Interviewer: Which surface does this minibinder cover on its target, the Phasin domain-containing protein from Bdellovibrio sp. SKB1291214? These are the starting sequences.

Target: MRFLSFLNSSTLMKNFDNVAMTQLPAVRYMTLADMMHDGLRAVARGALLSAKTGDKAGLEESQTEVKEMSANFKNYIGKLSALDLQTETKSALSGVMPAMQSYIEQSETIVMLANTEGFDAAISKLLTLKKPLRF

Binder: SKEELIRATERVIEKYEDLARRSGSGAGYLRFAIRLLRSFLRKAKSPSSLSDPRIARVLAMIAELDELADQKARSQ

This is the structural model for those sequences.
């Protein structure tokens, strides 16, 4: 039947559109979140360097940078979580989400310690952070 | 065209795989993204035909991911 063939073609185009409107934005938000993950690590390392070398401007910069990257990271995680993803994909994302939030909190703590307690306190926390990522 | 979409998607996947290899143990986010891209690629290869307007829109989205991969590579 020509109508059945038309309906099948229209249904397949809707399925492709739905996948493109969920999976490709999910890839984008995950990539942006990964970039914030790398950025937070770089800011934390930069704060340690500034604390070690007495660079007060660098320490102040690190406070602004960690806040901006943390806010962006949370925003991308939120947008990713709001997507209507397939059950299999949602399950995989649920397994990653607590680690993403924990990494944000630990990066903020390292920058805070570098600014308030100095290099020795902050480096001790950074070494703890690296251990979970060395699997 | 459908063939162009497939080629563009394959190119982006290759970039993401290279990024993931360079990230080592920190590549969890990128490997998840690769899984989604490969799932999308399978659907793009489906025998069902795609109209040119829908392909053009999705090609633009793939081009954005291609540029984003380049940005990620430069931030390393």
């Amino acid at each position: 039947m020509r109508f059945l063939s038309f309906l099948n073609s229209s249904t397949l185009m809707k399925n492709f559109d739905n996948v493109a409107m969920t999976q490709l934005p999910a890839v984008r938000y995950m990539t942006l979140a990964d970039m914030m993950h790398d950025g937070l690590r770089a800011v934390a390392r930069g704060a340690l360097l500034s604390a070690k070398t007495g660079d007060k401007a660098g320490l102040e910069e690190s406070q602004t940078e960690v806040k901006e990257m943390s806010a962006n990271f949370k925003n991308y995680i939120g947008k990713l979580s709001a997507l209507d993803l397939q059950t299999e994909t949602k399950s995989a994302l649920s397994g990653v989400m607590p680690a993403m939030q924990s990494y944000i909190e630990q990066s903020e703590t390292i920058v805070m310690l570098a600014n308030t307690e100095g290099f020795d306190a902050a480096i001790s926390k950074l070494l703890t952070l690296k251990k979970p990522l060395r699997f | 065209s459908k063939e162009e979409l497939i080629r563009a998607t394959e190119r982006v996947i290759e970039k993401y795989e290279d990024l993931a290899r360079r990230s080592g143990s920190g590549a969890g986010y990128l490997r998840f993204a690769i899984r989604l891209l490969r799932s999308f690629l399978r659907k793009a290869k489906s025998p069902s035909s795609l109209s040119d307007p829908r392909i053009a829109r999705v090609l633009a989205m793939i081009a954005e991911l291609d540029e984003l991969a380049d940005q990620k590579a430069r931030s390393q």

Designer: It covers a largely hydrophobic helical stretch, from target F16 through L24 and V27 to M30, with acidic D17, D34 and D38 toward the ends and a neighbouring patch around T89. The binder's second and third helices supply most contacts. Every structure and binding effect here is a prediction, not a measurement.

Interviewer: What does the first trial, A33L/L68Y, do to the binder?

Designer: It is predicted to be severely damaging. Binder A33 originally grazes target V27 and M30, while binder L68 rests against target R28, T31 and L32. Larger side chains may crowd these sites, but the variant has no reliable pose to show it.

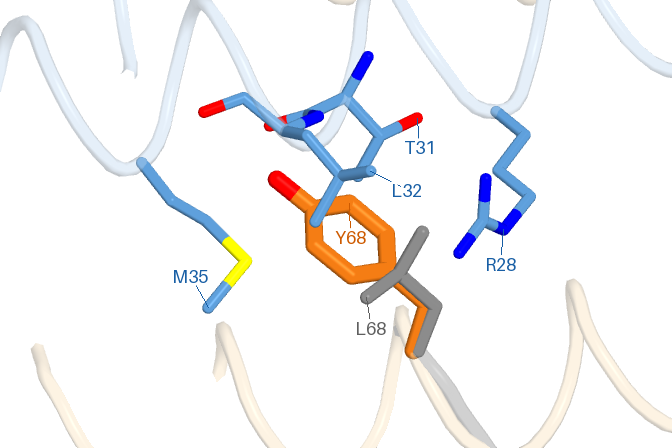
L68Y overlaid on the earlier pose near target R28, T31 and L32, with the old side chain gray, the new orange and target residues blue. Dashes in these pictures mark polar contacts in a single prediction; the description keeps to bonds found in a majority of the models.

Interviewer: And S25G/Q71E?

Designer: That is predicted to be neutral. Binder loop position 25 gives up a faint contact with target R134, and E71 meets target M35 as glutamine does, so little changes.

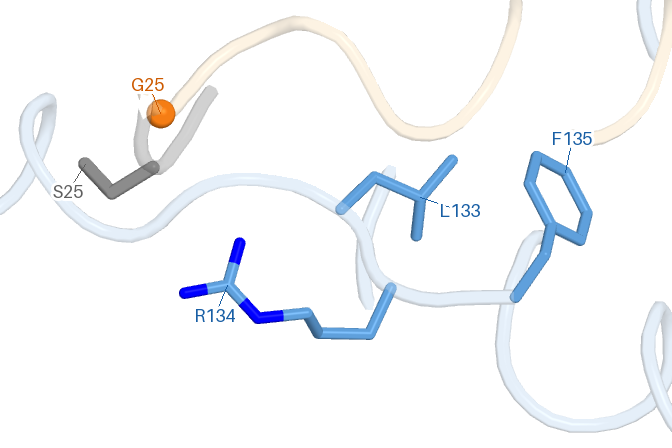
S25G beside target L133, R134 and F135.

Interviewer: What about A33G/R35V/K43L/K72R?

Designer: The set is predicted to be tolerated. Binder R72 preserves the positive charge and the salt bridges to target D34 and D38. Binder L43 adds contact with target F16, while positions 33 and 35 have little to lose. The starting design stays.

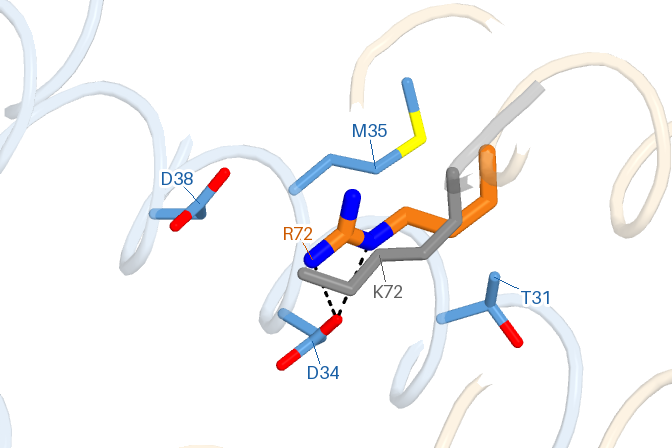
K72R with target M35, D34 and D38.

Interviewer: How does L30Y/F32D/L37F/L68F fare?

Designer: It is far inferior by the score. The pose shifts, and binder position 32 leaves target M30, T89, A92 and L93 for L4, S5 and N8. Aspartate probably suits that mostly nonpolar patch poorly, though the other substitutions may contribute.

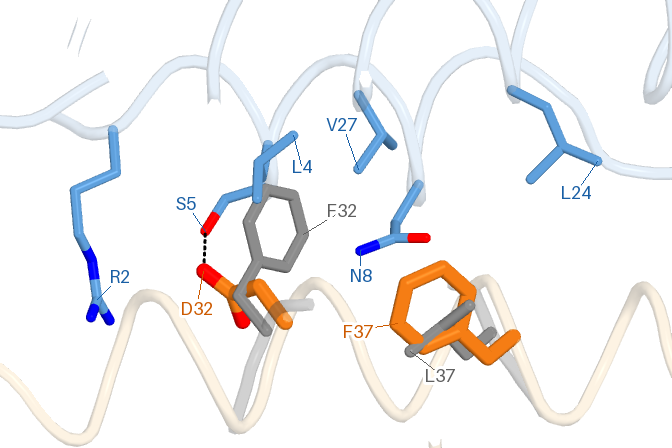
F32D and L37F near target L4, S5, L24 and V27, with the old binder overlaid on the new pose.

Interviewer: What happens with R54K/L65K?

Designer: The pair is predicted to be strongly deleterious, and no dependable pose emerges. Lysine could in principle retain binder R54's salt bridge to target D17. I suspect L65K more, since it puts a positive charge where leucine lies against target V27 and the positive R28.

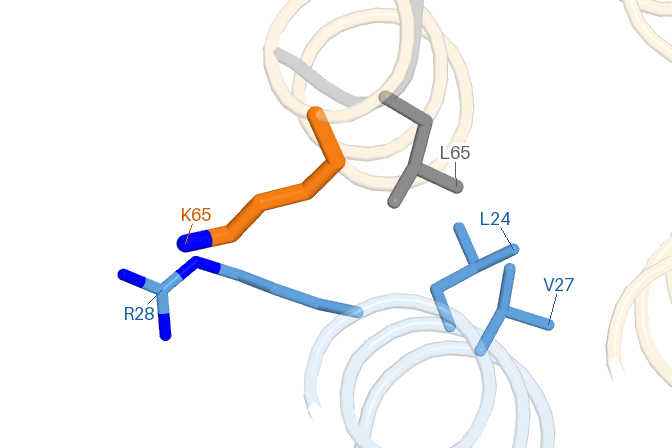
L65K overlaid on the earlier pose beside target L24, V27 and R28.

Interviewer: And Y16R/F32L/F40Q/M61I?

Designer: By the score, it is greatly inferior. The binder moves, and positions 16, 32 and 61 lose steady contact. Its Q40 only brushes target L12 and N15, whereas phenylalanine covers F16, A20 and L24. Removing three aromatic rings together plausibly costs too much hydrophobic packing.

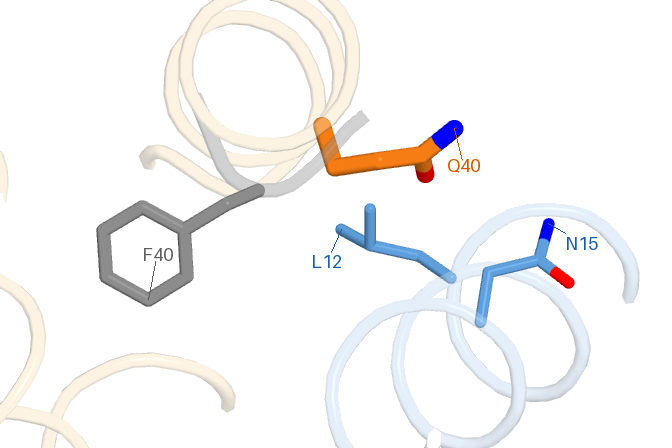
F40Q near target L12 and N15, with the old binder overlaid on the new pose.

Interviewer: What comes of S25Q/L50E?

Designer: It is predicted to be neutral. Neither new residue holds a steady contact, so binder L50's packing on target F16 appears dispensable, perhaps because binder F40 and V58 also cover that ring.

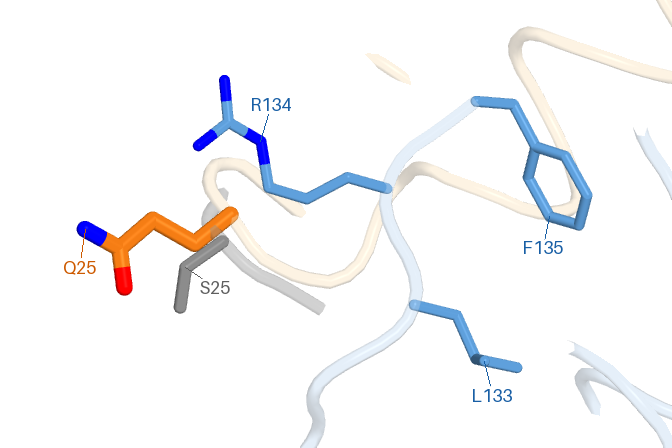
S25Q near target L133, R134 and F135.

Interviewer: How about A33G/L36W?

Designer: This pair is predicted to be damaging. Binder W36 gains target Q23 and M30 but loses T89, and binder Y29, L30 and F32 each shed contact. Since A33G appears in a tolerated set, tryptophan's bulk is the likelier cause.

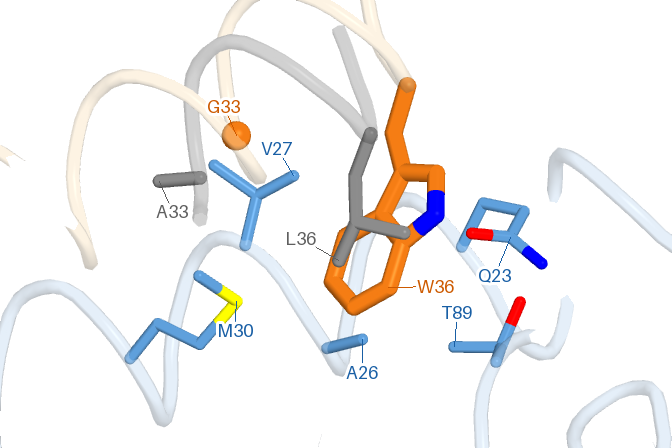
L36W and A33G facing target Q23, A26, V27 and M30.

Interviewer: What does A33N/S46A do?

Designer: It is predicted to be beneficial and becomes the best design so far. Where alanine hardly reaches, binder N33 fits against target V27 and M30 and hydrogen-bonds to T31. A modest amide can both fill space and pair with a hydroxyl. Binder position 46 has no steady contact either way, so N33 is the likelier contributor, though it isn't tested alone.

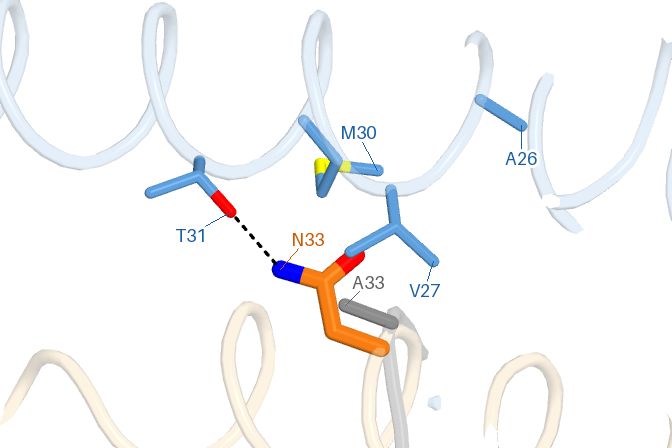
A33N with target V27, M30 and T31.

Interviewer: Building on that, what about G28Y/L36Y?

Designer: The result is inferior by the score. Binder Y28 reaches target R134 and F135, and Y36 hydrogen-bonds to target T89, but binder F32 loses T89 and Y29 loses target H37. The added rings may be displacing their neighbours.

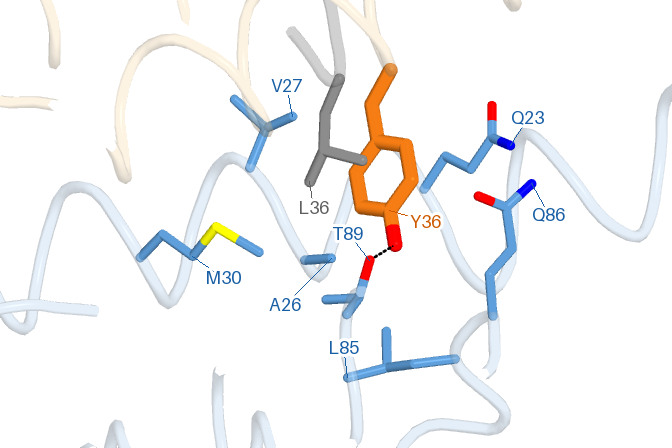
L36Y among target Q23, A26, V27 and T89.

Interviewer: And G26Q/G28M/Y29N/L37M?

Designer: These are predicted to be tolerated, without replacing the best design so far. Binder N29 gives up tyrosine's reach to target H37 and F73, but retains M30 and M100 and hydrogen-bonds to D34. Binder M28 and M37 add target V96 and L24, respectively, which may compensate.

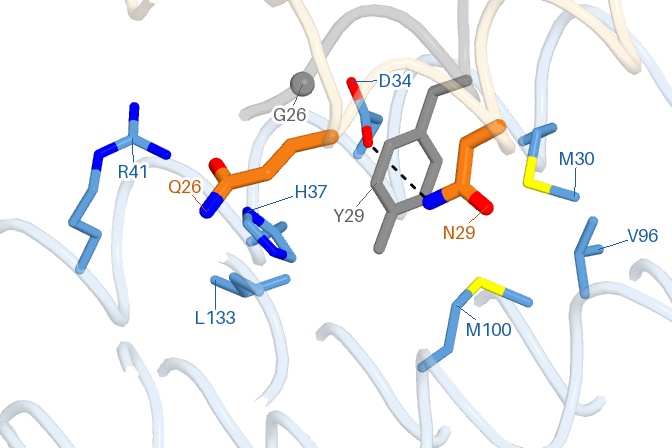
Y29N and G26Q near target M30, D34, H37 and M100.

Interviewer: How does F32K/K72M compare?

Designer: It is predicted to be highly deleterious. Binder K32 loses the ring's contacts with target M30, T89 and F135. Binder M72 still meets target M35 but cannot form salt bridges with D34 and D38. Either loss could explain it.

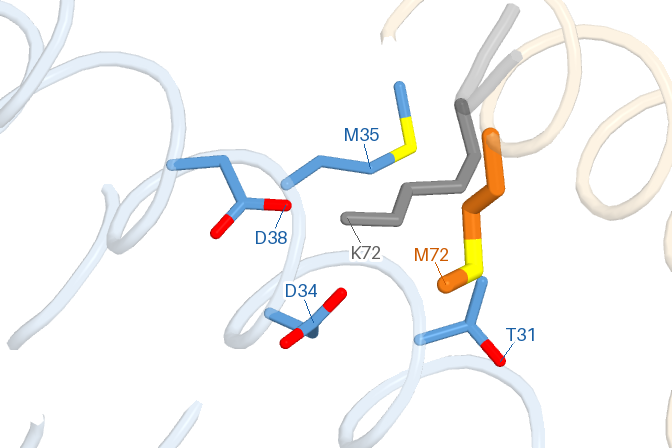
K72M beside target D34, M35 and D38.

Interviewer: What about F32I/L36Y?

Designer: By the score, that is inferior. Binder I32 retains only target M30. Binder Y36 again hydrogen-bonds to target T89, while binder N33 loses its bond to target T31. Tyrosine's broader contact apparently doesn't offset these losses.

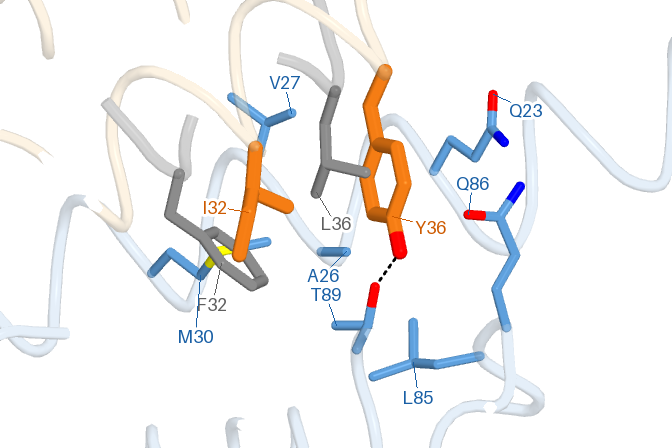
L36Y and F32I near target A26, V27, M30 and T89.

Interviewer: And A20E/Y29E?

Designer: The change is predicted to be neutral. Binder position 20 stays out of steady contact. Binder E29 lies near the like-charged target D34, yet hydrogen-bonds to H37 and still touches M30 and M100, so these effects may balance.

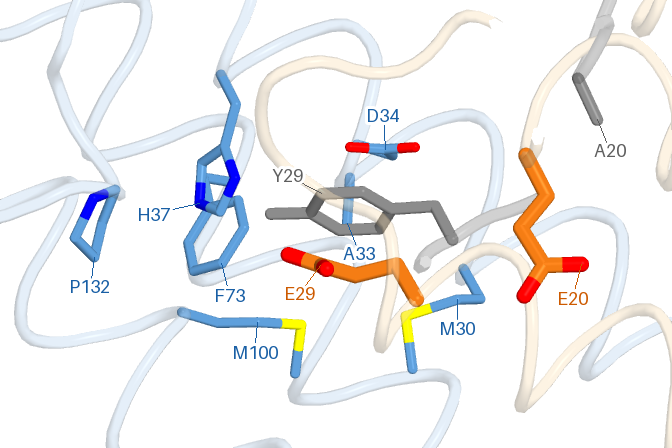
Y29E and A20E, with target M30, D34, H37 and M100.

Interviewer: What is the outcome of S23V/R35L/L36A/Q76K?

Designer: It is superior by the score and is carried forward as the best design so far. Binder A36 only skims target Q23 and V27, where leucine packs, and binder F32 now reaches target A26, L80 and L85. The smaller neighbour may let that ring settle in. Binder L35 gains target E88, K76 lies loosely near target D38, and V23 has no steady contact. No single substitution can be credited.

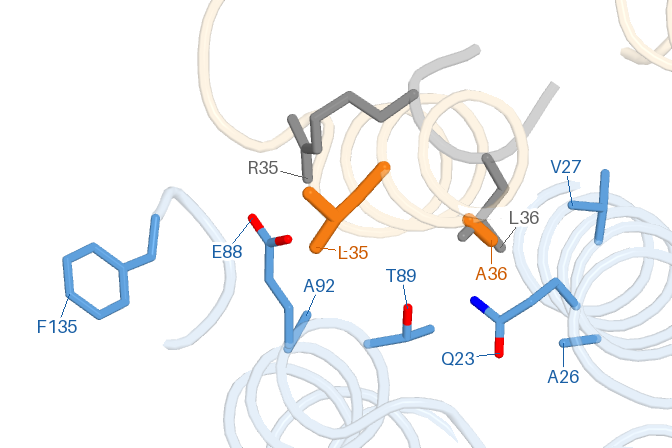
L36A and R35L near target Q23, V27, E88 and T89.

Interviewer: From there, what does F40Q/K43R do?

Designer: It is predicted to be very damaging, leaving no trustworthy pose. Binder F40 otherwise covers target F16, V19, A20 and L24, a nonpolar surface ill matched to glutamine. K43R, beside target N15 and V19, conserves charge and seems the lesser suspect.

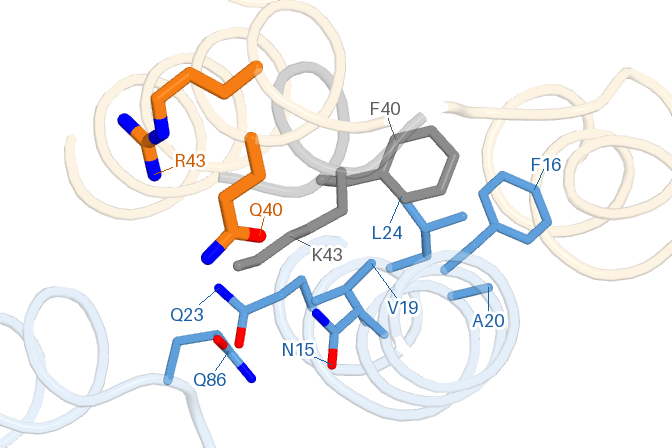
F40Q and K43R overlaid on the earlier pose near target N15, F16, V19 and L24.

Interviewer: And F32W/Q71W?

Designer: That pair is predicted to be deleterious. Binder W32 keeps phenylalanine's partners and adds a hydrogen bond to the backbone of target T89, while W71 leans on target M35. Those contacts don't explain the decline, though farther away binder A44 and P47 lose target F16 and L12, respectively.

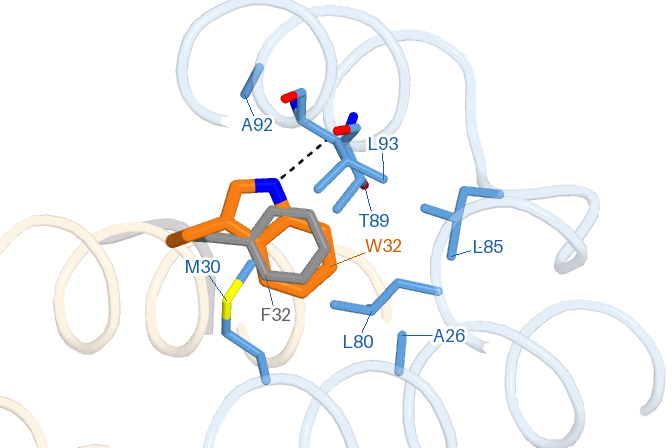
F32W among target M30, L80, L85, T89 and L93.

Interviewer: How does N33F/K72A fare?

Designer: It is markedly inferior by the score. Binder F33 touches target A26, V27 and M30 but cannot hydrogen-bond to T31. Binder A72 forfeits the salt bridges to target D34 and D38, and a new bridge from binder K76 to D34 apparently cannot compensate.

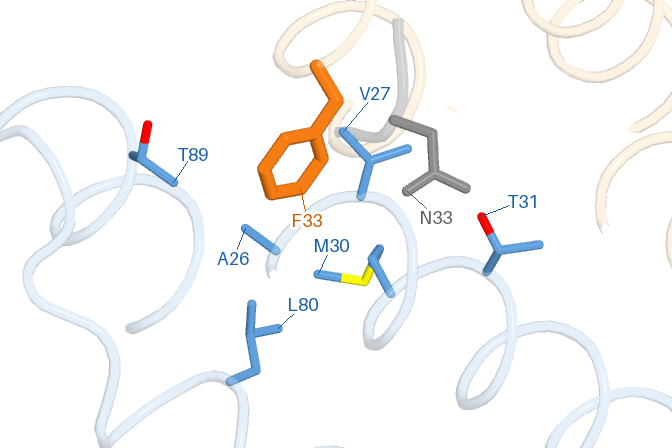
N33F beside target A26, V27, M30 and T31.

Interviewer: What about F32Q/K43A/R54E/K76Q?

Designer: The set is predicted to be severely deleterious. Binder Q32 abandons the hydrophobic patch for target F135, and A43 loses target N15 and V19. Binder E54 reverses the charge that pairs with target D17 and has no steady contact. Several losses probably add up.

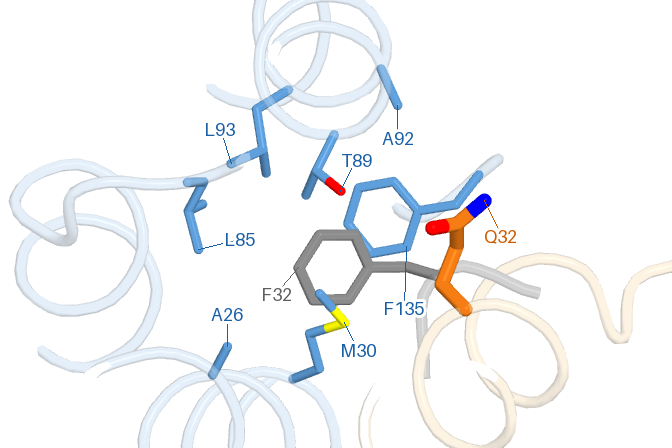
F32Q with target M30, T89, L93 and F135.

Interviewer: Which design is best overall?

Designer: It combines A33N/S46A with S23V/R35L/L36A/Q76K. It is superior to the start by the score, with a confidently modelled interface.

Final binder: SKEELIRATERVIEKYEDLARRVGSGAGYLRFNILALRSFLRKAKAPSSLSDPRIARVLAMIAELDELADQKARSK

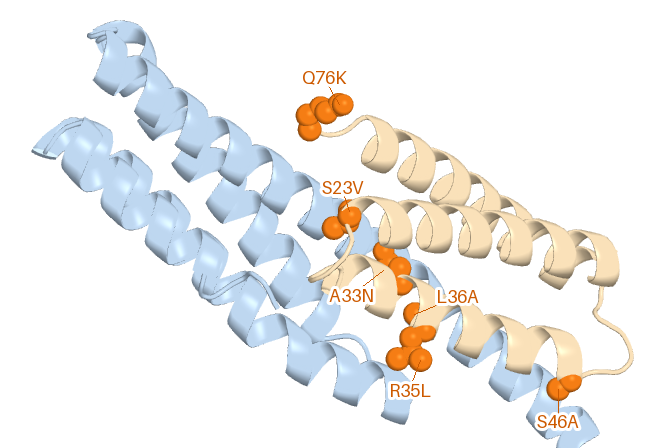
The final complex, with the target pale blue, the binder pale orange and side chains differing from the start as orange spheres.

Interviewer: So what does this target want from a binder?

Designer: The predictions favor two phenylalanine anchors: binder F32 against target M30, L80, L85 and L93, and binder F40 over target F16, V19, A20 and L24. Every variant replacing either is inferior by the score. Between them, they favor asparagine at binder 33, bonding to target T31, and alanine at binder 36.

They also favor leucine at binder 65 against target V27, lysine or arginine at binder 72 for target D34 and D38, and, more tentatively, arginine at binder 54 for target D17. Binder positions 25, 29 and 50 appear more forgiving.

They disfavor polar replacements for the anchors, large hydrophobic residues at binder 33, aromatic rings at binder 36 and loss of charge at binder 72. Because the substitutions come in groups, each preference is an inference.